# Side-chain replacements in an antibody against a Pseudomonas Ig domain protein

The target is a bacterial Ig domain-containing protein from Pseudomonas: MTKENEPTQALPPQIQAPAANTTVPSPVTISGLVPLEGATVTVEDSTGKLGVAVAIGHNWSLTVVMTPGAHHISAYVSFPVVSGSTERKFVVK

The starting antibody Fv (chains numbered sequentially; H: marks heavy-chain residues, L: light-chain residues, and no prefix the target's): VH: EVQLVESGGGLVQPGGSLRLSCAASGFTFSYYAMNWVRQAPGKGLEWVSYINPFGSATYYADSVKGRFTISRDNAKNSLYLQMNSLRAEDTAVYYCAREGVVVIGTQRGNAFDYWGQGTLVTVSS VL: DIVMTQSPLSLPVTPGEPASISCRSSQSLLQINGANVLDWYLQKPGQSPQLLIYLASNRASGVPDRFSGSGSGTDFTLKISRVEAEDVGVYYCMQSWGKTTFGQGTRLEIK

Computed backbone of the complex, before any changes:
């Protein structure tokens, strides 16, 4: 039937690292691009908020300590507007 | 003018259920993460639950996990807390709080920048 | 979970005098990129909490400059340079990484 409104007016961030389905050590650097220069990117997983990064130009990066195991993260622009989310799966050793 | 108005509190017996609502106005609700925070009579603040702007990530305090469910309806500008298997220790005023991005220079963080007036839940025999 | 410990829990103050509230976290709140994720809230009698300080040291909009926050890592301080009658209430520190946790609160009272 009718779908609820989604906050997708802004283009979502791209996640460039870690590469999908790879194994990386902690601390993990999660990084990528945003279409809107200087945008704020929020990164979360199933256990809580991982962090907030501000892009320098189009590039954003967040370095965070993560527990060993499989992780499924999502990232979205959270300021000045809210975008849709981008997801990434990887393993932390 | 940002407004958050909680409702649905009341008296309930142990083991019962209640559904709290928080009506949002004066801002684009779908741009904000939301939280429930409770305060037992005469006690401090205790965080209860979080939901991201999309409803796709939810987190709970250990004291309520498995019994409480946070949800949102962005088309109705509404936040909800379904509370099941209520216990006496769940007696509290329940606040909804908006989680906004705060900015200082190039630093960014999150803070609970607007709170509702609260709704009282009493769990008593 | 990160435990937030405030001291003192009760703080009677003579108007015009300074006040200082300590908050300690069981784990560092300093992000690898240098930000300290620690907020302060004030709950005045009969009111909902209100944001006072964010990112350890930054005043929220409308907060008087007699309020200041400082600290890094695990040790944080809220100071009021000259307490006024309107400052009465309970002060809470909060961290919001992973799962949000609050300190126990510091009740500031005029004596």
């Amino acid at each position: 039937m009718t779908k609820e409104n989604e906050p997708t007016q802004a283009l979502p961030p791209q996640i460039q690292a870690p590469a999908a389905n790879t194994t990386v050590p902690s601390p993990v650097t999660i990084s990528g691009l945003v279409p809107l220069e200087g945008a704020t990117v929020t990164v979360e997983d199933s256990t809580g908020k991982l962090g907030v990064a501000v892009a320098i130009g189009h590039n954003w990066s967040l370095t965070v300590v993560m527990t060993p195991g499989a992780h499924h993260i999502s990232a979205y622009v959270s300021f000045p507007v809210v975008s849709g989310s981008t997801e990434r799966k990887f393993v932390v050793k | 003018e940002v407004q958050l108005v909680e409702s649905g509190g009341g008296l309930v017996q142990p083991g019962g259920s209640l559904r709290l609502s928080c009506a949002a106005s004066g801002f684009t609700f779908s741009y904000y993460a939301m939280n429930w925070v409770r305060q037992a009579p005469g006690k401090g603040l205790e965080w209860v639950s979080y939901i991201n702007p999309f409803g796709s990530a939810t987190y709970y305090a250990d004291s309520v996990k498995g019994r409480f469910t946070i949800s949102r309806d962005n088309a109705k500008n509404s936040l909800y807390l379904q509370m099941n298997s209520l216990r006496a220790e769940d007696t509290a005023v329940y606040y909804c709080a908006r989680e906004g991005v705060v900015v200082i220079g190039t630093q960014r963080g999150n803070a609970f920048d607007y709170w509702g007036q609260g709704t009282l839940v009493t769990v008593s025999s | 979970d990160i435990v937030m410990t405030q001291s003192p829990l009760s703080l009677p103050v003579t108007p015009g005098e300074p006040a200082s509230i300590s908050c300690r976290s069981s784990q560092s709140l300093l992000q690898i990129n240098g930000a300290n994720v620690l907020d302060w809230y004030l709950q005045k009698p009969g009111q909902s909490p209100q944001l006072l300080i964010y990112l350890a040291s930054n005043r929220a909009s409308g907060v008087p400059d007699r309020f200041s926050g400082s600290g890094s890592g695990t040790d944080f301080t809220l100071k009021i340079s000259r307490v006024e009658a309107e400052d009465v209430g309970v002060y809470y520190c909060m961290q919001s990484w992973g799962k949000t946790t609050f300190g126990q609160g510091t009740r500031l009272e005029i004596k």

All structures and binding effects here are computed rather than measured, so they may be mistaken.

## H:Y50K + H:F54W

Q: If we introduce H:Y50K + H:F54W, should we expect the binder to improve?

A: No, expect a steep decline. In CDR-H2, H:Y50 hydrogen-bonds to E44 and rests against K49, while H:F54 covers Y76 and the V82–G84 loop. The variant has no reliable pose, so the effects of its replacements cannot be separated. The starting design remains our reference, the best design so far.

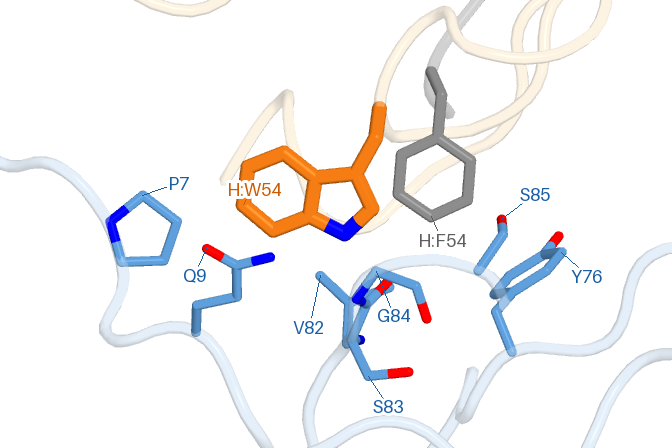
H:F54W near Y76, V82, S83 and G84, with the old side chain gray, the new one orange and target residues blue. Dashes in these pictures mark polar contacts in a single prediction; only those that persist from model to model count as bonds in the text.

## H:T106G + H:R108P

Q: Does H:T106G + H:R108P improve or worsen binding?

A: It is predicted to worsen it greatly. In CDR-H3, H:T106 only grazes V54, but H:R108 hydrogen-bonds to T40 and lies across the strand residues T40, V52 and V54. The new contacts are uncertain. Proline lacks arginine's reach, and either replacement could reshape the loop.

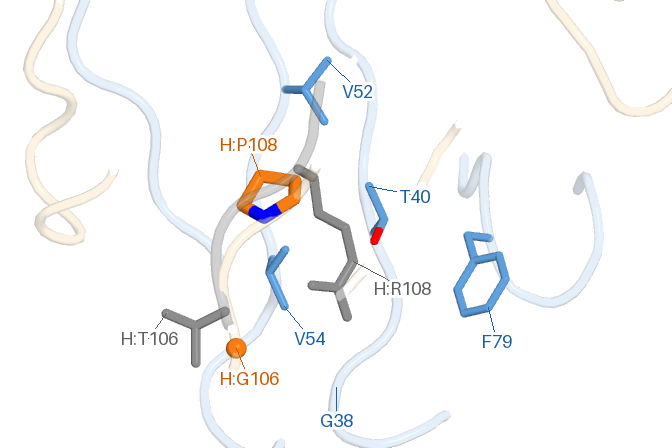
H:T106G + H:R108P near T40, V52 and V54.

## H:V101L + H:R108V

Q: Would the antibody bind better or worse after H:V101L + H:R108V?

A: Far worse, by prediction. H:V101 in CDR-H3 sits against F79, and leucine keeps its hydrophobic character while adding bulk. Valine at H:108 cannot supply the side-chain hydrogen bond to T40. That loss is a plausible cause, but with paired replacements and no dependable pose it remains a guess.

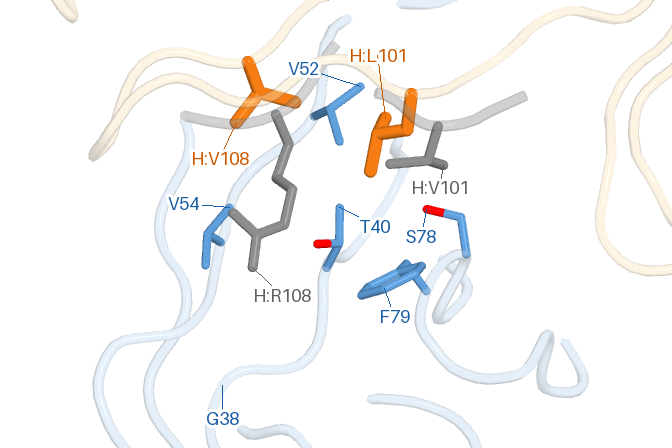
H:V101L + H:R108V beside T40, V52, V54 and F79.

## H:Y59W + H:T106S

Q: Should I expect H:Y59W + H:T106S to boost binding?

A: No, expect a decline. H:Y59 in CDR-H2 lines the S46–G48 loop and hydrogen-bonds to the backbone of D45 and G48, whereas H:T106 hardly reaches the target. Tryptophan is larger and has no hydroxyl, which may spoil the fit to that loop, although the variant cannot be placed with confidence.

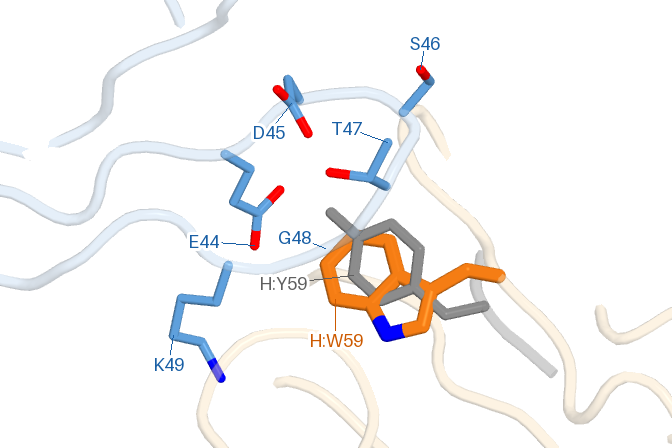
H:Y59W alongside the target stretch from E44 to K49.

## H:Y50W

Q: Does H:Y50W make the antibody less effective at binding?

A: Yes, it is expected to be much less effective. No trustworthy pose emerges, but here a single replacement is responsible. An aromatic ring alone seems insufficient beside E44 and K49: the site probably needs tyrosine's hydroxyl, its narrower shape, or both.

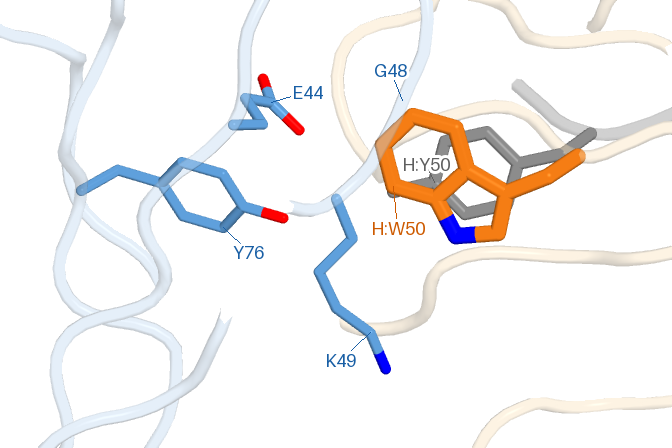
H:Y50W among E44, G48, K49 and Y76.

## H:Y31D

Q: If we introduce H:Y31D, should we expect an improvement?

A: No, expect weaker binding. The ring of H:Y31 in CDR-H1 leans on V81 and V82. A short, charged aspartate is probably a poor partner for these hydrophobic side chains, though its actual placement is unresolved.

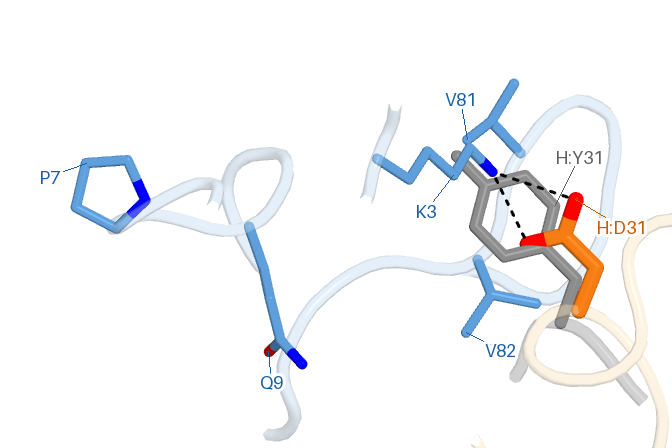
H:Y31D near P7, V81 and V82.

## L:I32S

Q: Can you tell me whether L:I32S improves or worsens binding?

A: It improves predicted binding. L:I32 in CDR-L1 touches P27, T63 and V64. Serine keeps only the T63 contact but adds a hydrogen bond to that residue's backbone. Elsewhere, L:N33 gains a hydrogen bond to the V52 backbone, and H:Y59 now touches and hydrogen-bonds to E44. A small polar residue may let the antibody settle more favorably. This variant becomes the reference.

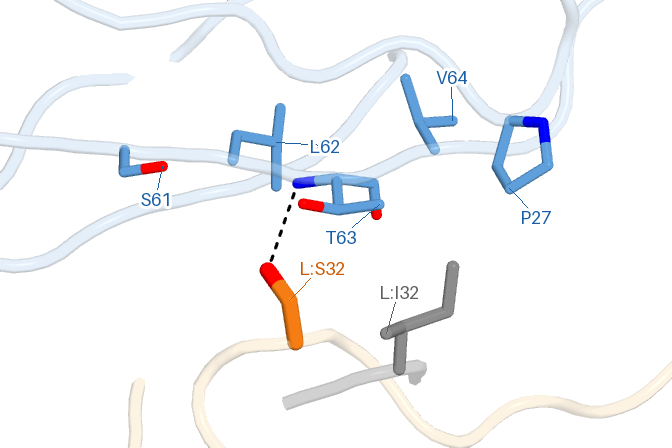
L:I32S next to P27, T63 and V64.

## H:P53I + H:E99D

Q: Would binding be better or worse after H:P53I + H:E99D?

A: Much worse, the prediction says. H:P53 in CDR-H2 rests on Y76, and H:E99 in CDR-H3 forms a salt bridge with K49. Aspartate keeps the charge but may fall short of the lysine, while losing proline may loosen CDR-H2. Without a credible pose, neither explanation can be checked.

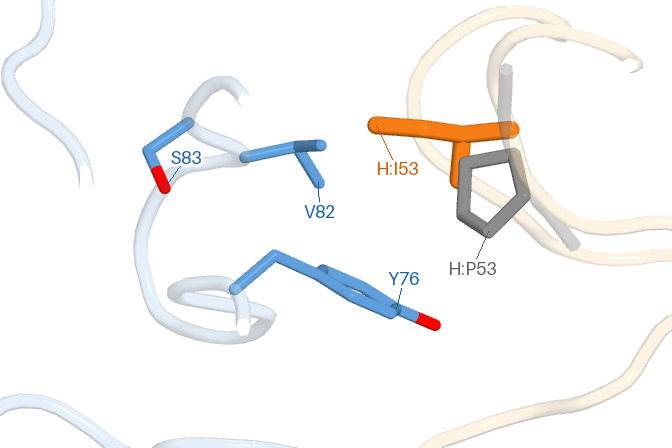
H:P53I, laid onto the reference pose, near Y76, V82 and S83.

## H:A33I

Q: Should I expect a boost from H:A33I?

A: Yes, a large boost is predicted. H:A33 in CDR-H1 makes no consistent contact, whereas isoleucine reaches K49. Its neighbors adjust too: H:N110 comes against K49, and H:Y50 trades its packing there for a hydrogen bond to the K49 backbone. H:Y50 and H:Y59 lose their hydrogen bonds to E44, so filling space beside the lysine seems to outweigh that cost. H:A33I joins L:I32S in the reference.

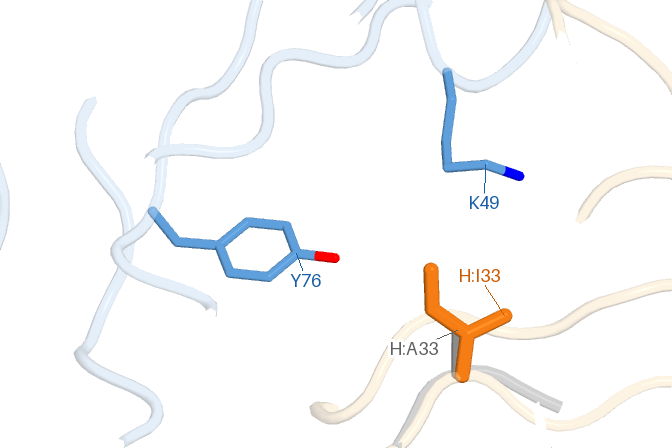
H:A33I beside K49 and Y76.

## H:Y50W + H:E99Y

Q: Does H:Y50W + H:E99Y render the binder less effective?

A: Yes, far less effective in the prediction. Both reference residues hold K49, H:Y50 by a hydrogen bond to its backbone and H:E99 by a salt bridge. The variant's binding geometry is unclear. H:Y50W already fares badly alone, so we cannot tell how much the lost negative charge adds.

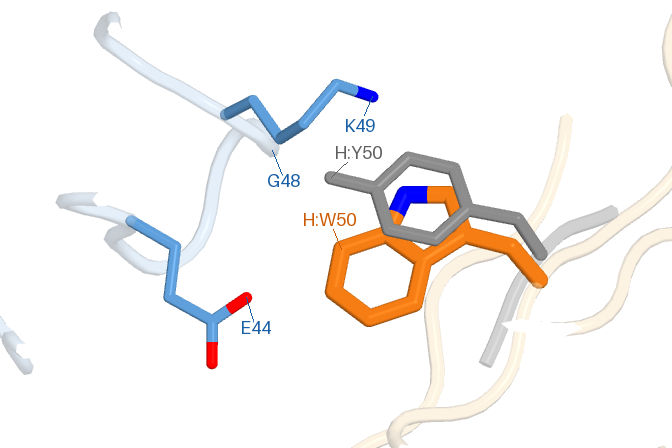
H:Y50W, superimposed on the reference pose, with E44, G48 and K49.

## H:N52R + H:F54D

Q: With H:N52R + H:F54D, should we expect the binder to improve?

A: Yes, improvement is expected. H:N52 in CDR-H2 hydrogen-bonds to E44. Arginine turns this into a salt bridge, hydrogen-bonds to S74 and S85, and lies against Y76. Meanwhile, H:D54 gives up phenylalanine's packing and only brushes S83 and G84. H:Y50 and H:Y59 regain their hydrogen bonds to E44, and H:Y50 also meets G48.

Arginine's charge and length look well suited to this patch, but neither replacement is tested alone. Both are carried into the reference.

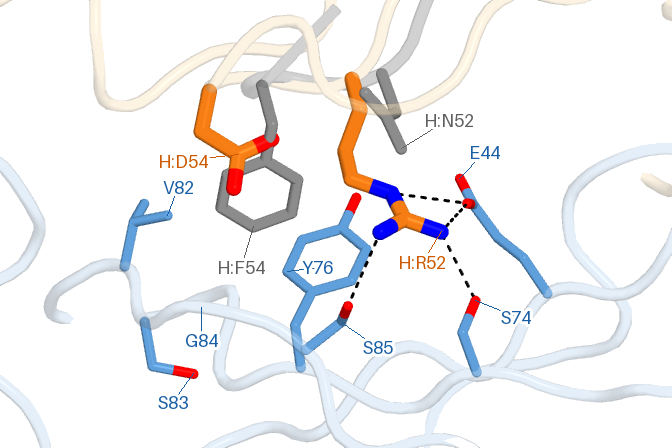
H:N52R + H:F54D among E44, S74, Y76 and V82–S85.

## H:S30T + H:I33Y

Q: Does H:S30T + H:I33Y improve or worsen binding?

A: It sharply worsens computed binding. H:30 in CDR-H1 skims V82 with either side chain. H:I33 only lightly touches K49 and Y76 in the current reference, while tyrosine presses against E44, K49 and Y76 and hydrogen-bonds to E44 and Y76. However, H:Y50 loses its E44 hydrogen bond and G48 contact, and H:R52 loses its bond to S85. The large ring may gain its contacts by crowding better-placed neighbors.

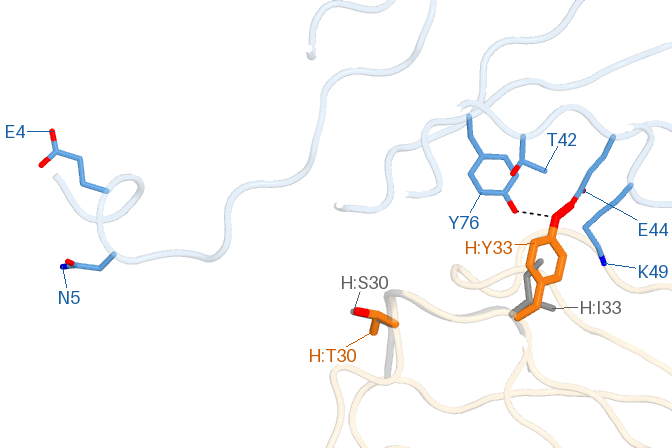
H:S30T + H:I33Y with T42, E44, K49 and Y76.

## H:S30V + H:G109Q

Q: Would the antibody bind better or worse after H:S30V + H:G109Q?

A: Far worse, as modelled. H:30 still only skims V82, and glutamine at H:109 makes no lasting contact where glycine grazes V52. The losses lie elsewhere in CDR-H3: H:V101 leaves S78, H:V103 leaves F79 and H:R108 leaves V52. Glycine may permit a loop shape that glutamine disfavors, although the pair does not isolate this effect.

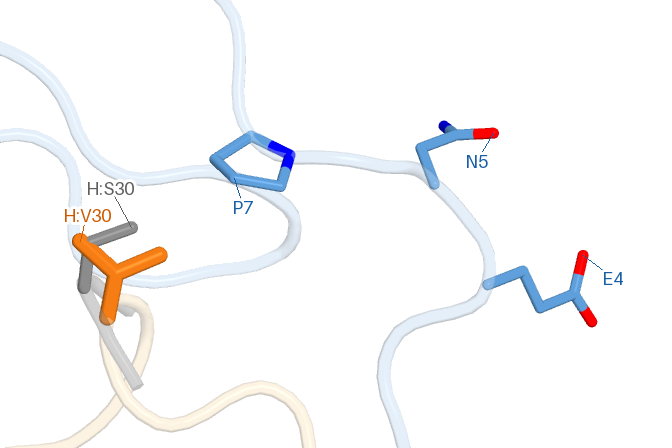
H:S30V near E4, N5 and P7.

## H:R108D

Q: Should I expect H:R108D to strengthen binding?

A: No, expect a large drop. This replacement isolates the arginine that spans T40, V52 and V54, and it yields no convincing pose. None of those partners is charged, so the loss of length and hydrogen-bond donors may matter more than the charge reversal itself.

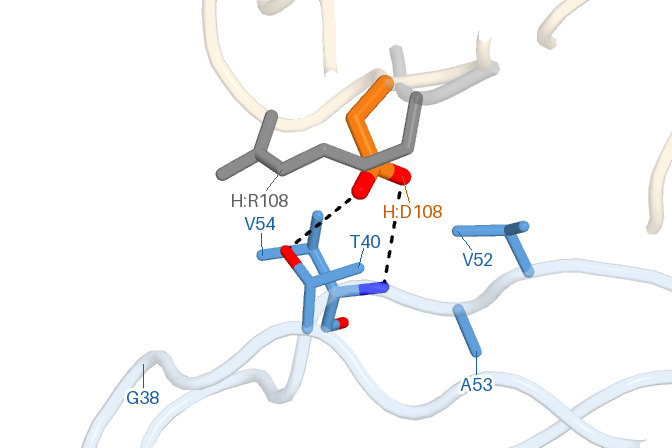
H:R108D beside T40, V52, A53 and V54.

## H:N110F + L:W97L

Q: Does H:N110F + L:W97L make the binder less effective?

A: No, it is predicted to be more effective. H:N110 in CDR-H3 touches only K49, while phenylalanine extends over T42, K49 and V52. In CDR-L3, L:W97 lies along K49–V52, and the smaller leucine keeps just a faint contact with K49–G51. The new heavy-chain ring may cover this patch's nonpolar surfaces more favorably than the old light-chain ring, but the gain belongs to the pair. Both replacements enter the reference.

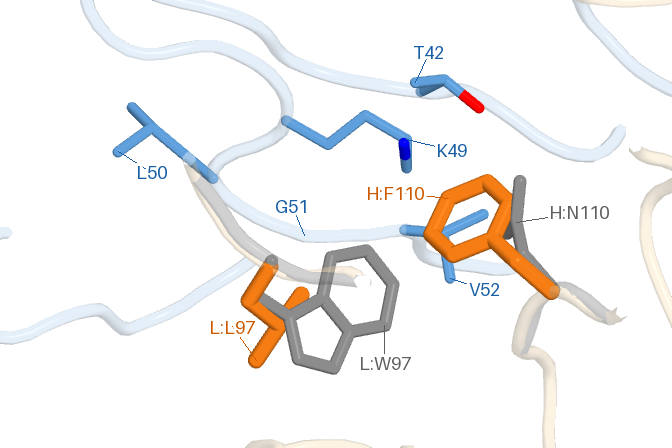
H:N110F + L:W97L around T42 and K49–V52.

## H:S30G + H:R108E

Q: If we introduce H:S30G + H:R108E, should we expect better binding?

A: No, expect a decline. H:30 stays at the fringe of V82. Glutamate lies along V52, A53 and V54 and hydrogen-bonds to the V54 backbone, but gives up arginine's hold on T40. H:V101 and H:V103 both leave F79, and H:V101 also leaves S78. New contacts from H:V103 to V54, and from H:I33 and H:Y50 to K49, apparently do not compensate.

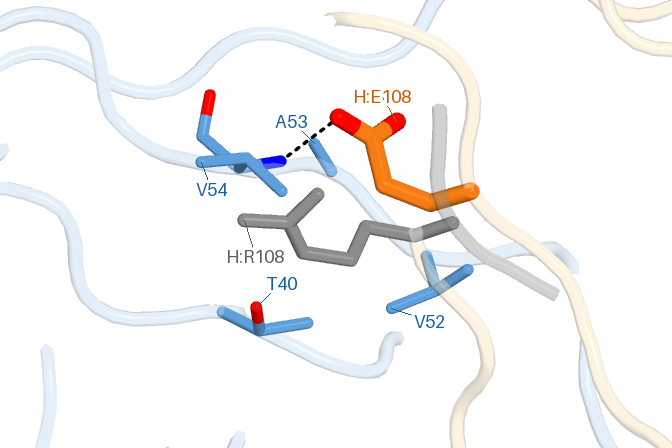
H:R108E with T40, V52, A53 and V54.

## H:F110Q

Q: Can you tell me whether H:F110Q helps or hurts binding?

A: It hurts predicted binding. Glutamine retains the K49 contact but loses T42 and V52, and a new contact between H:V101 and T40 does not make up the difference. This single replacement suggests that a broad nonpolar ring suits the patch better than a flexible amide. The reference keeps H:F110.

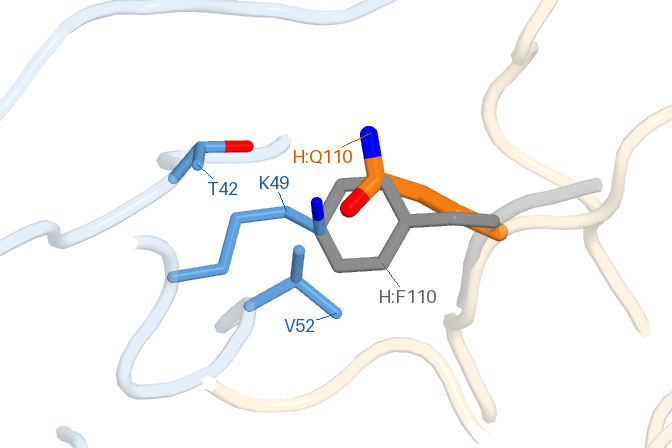
H:F110Q next to T42, K49 and V52.

## The resulting design

The best design overall carries H:A33I + H:N52R + H:F54D + H:N110F + L:I32S + L:W97L. It is predicted to bind far better than the start, and its interface is modelled with confidence.

Its sequence is: VH: EVQLVESGGGLVQPGGSLRLSCAASGFTFSYYIMNWVRQAPGKGLEWVSYIRPDGSATYYADSVKGRFTISRDNAKNSLYLQMNSLRAEDTAVYYCAREGVVVIGTQRGFAFDYWGQGTLVTVSS VL: DIVMTQSPLSLPVTPGEPASISCRSSQSLLQSNGANVLDWYLQKPGQSPQLLIYLASNRASGVPDRFSGSGSGTDFTLKISRVEAEDVGVYYCMQSLGKTTFGQGTRLEIK

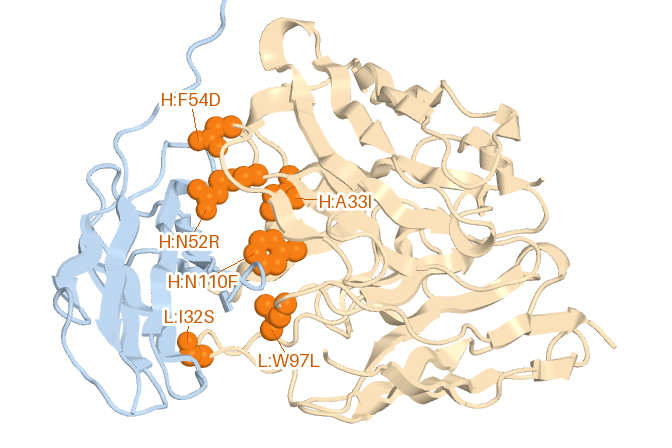
The whole final complex, with the target pale blue, the binder pale orange and side chains that differ from the start as orange spheres.

## What this target wants from a binder

The predictions favor a binder that meets E44 and K49 with opposite charges, H:R52 and H:E99 respectively. Around these salt bridges, H:Y50 and H:Y59 hydrogen-bond to E44 and the nearby target backbone, while the backbones of L:S96 and L:G98 also hold K49.

They also favor nonpolar side chains of suitable size: isoleucine at H:33, phenylalanine at H:110 over T42, K49 and V52, and tyrosine's ring at H:31 against V81 and V82. H:P53 rests on Y76 and V82, and H:V101 and H:V103 cover F79. At H:108, arginine's long chain and hydrogen bond to T40 are preferred, whereas L:32 does better with a small polar serine by the T63 backbone.

The predictions argue against tryptophan at H:50, aspartate at H:31 or H:108, and glutamine at H:110. Paired replacements add more tentative warnings against tyrosine at H:33 and against disturbing H:P53, H:Y59, H:E99 or H:G109. Some large contact residues can go, since H:F54 and L:W97 are each given up in a favored pair whose other member engages the same patch. Added contacts alone are no guarantee of better predicted binding, so weigh each replacement against what its neighbors lose.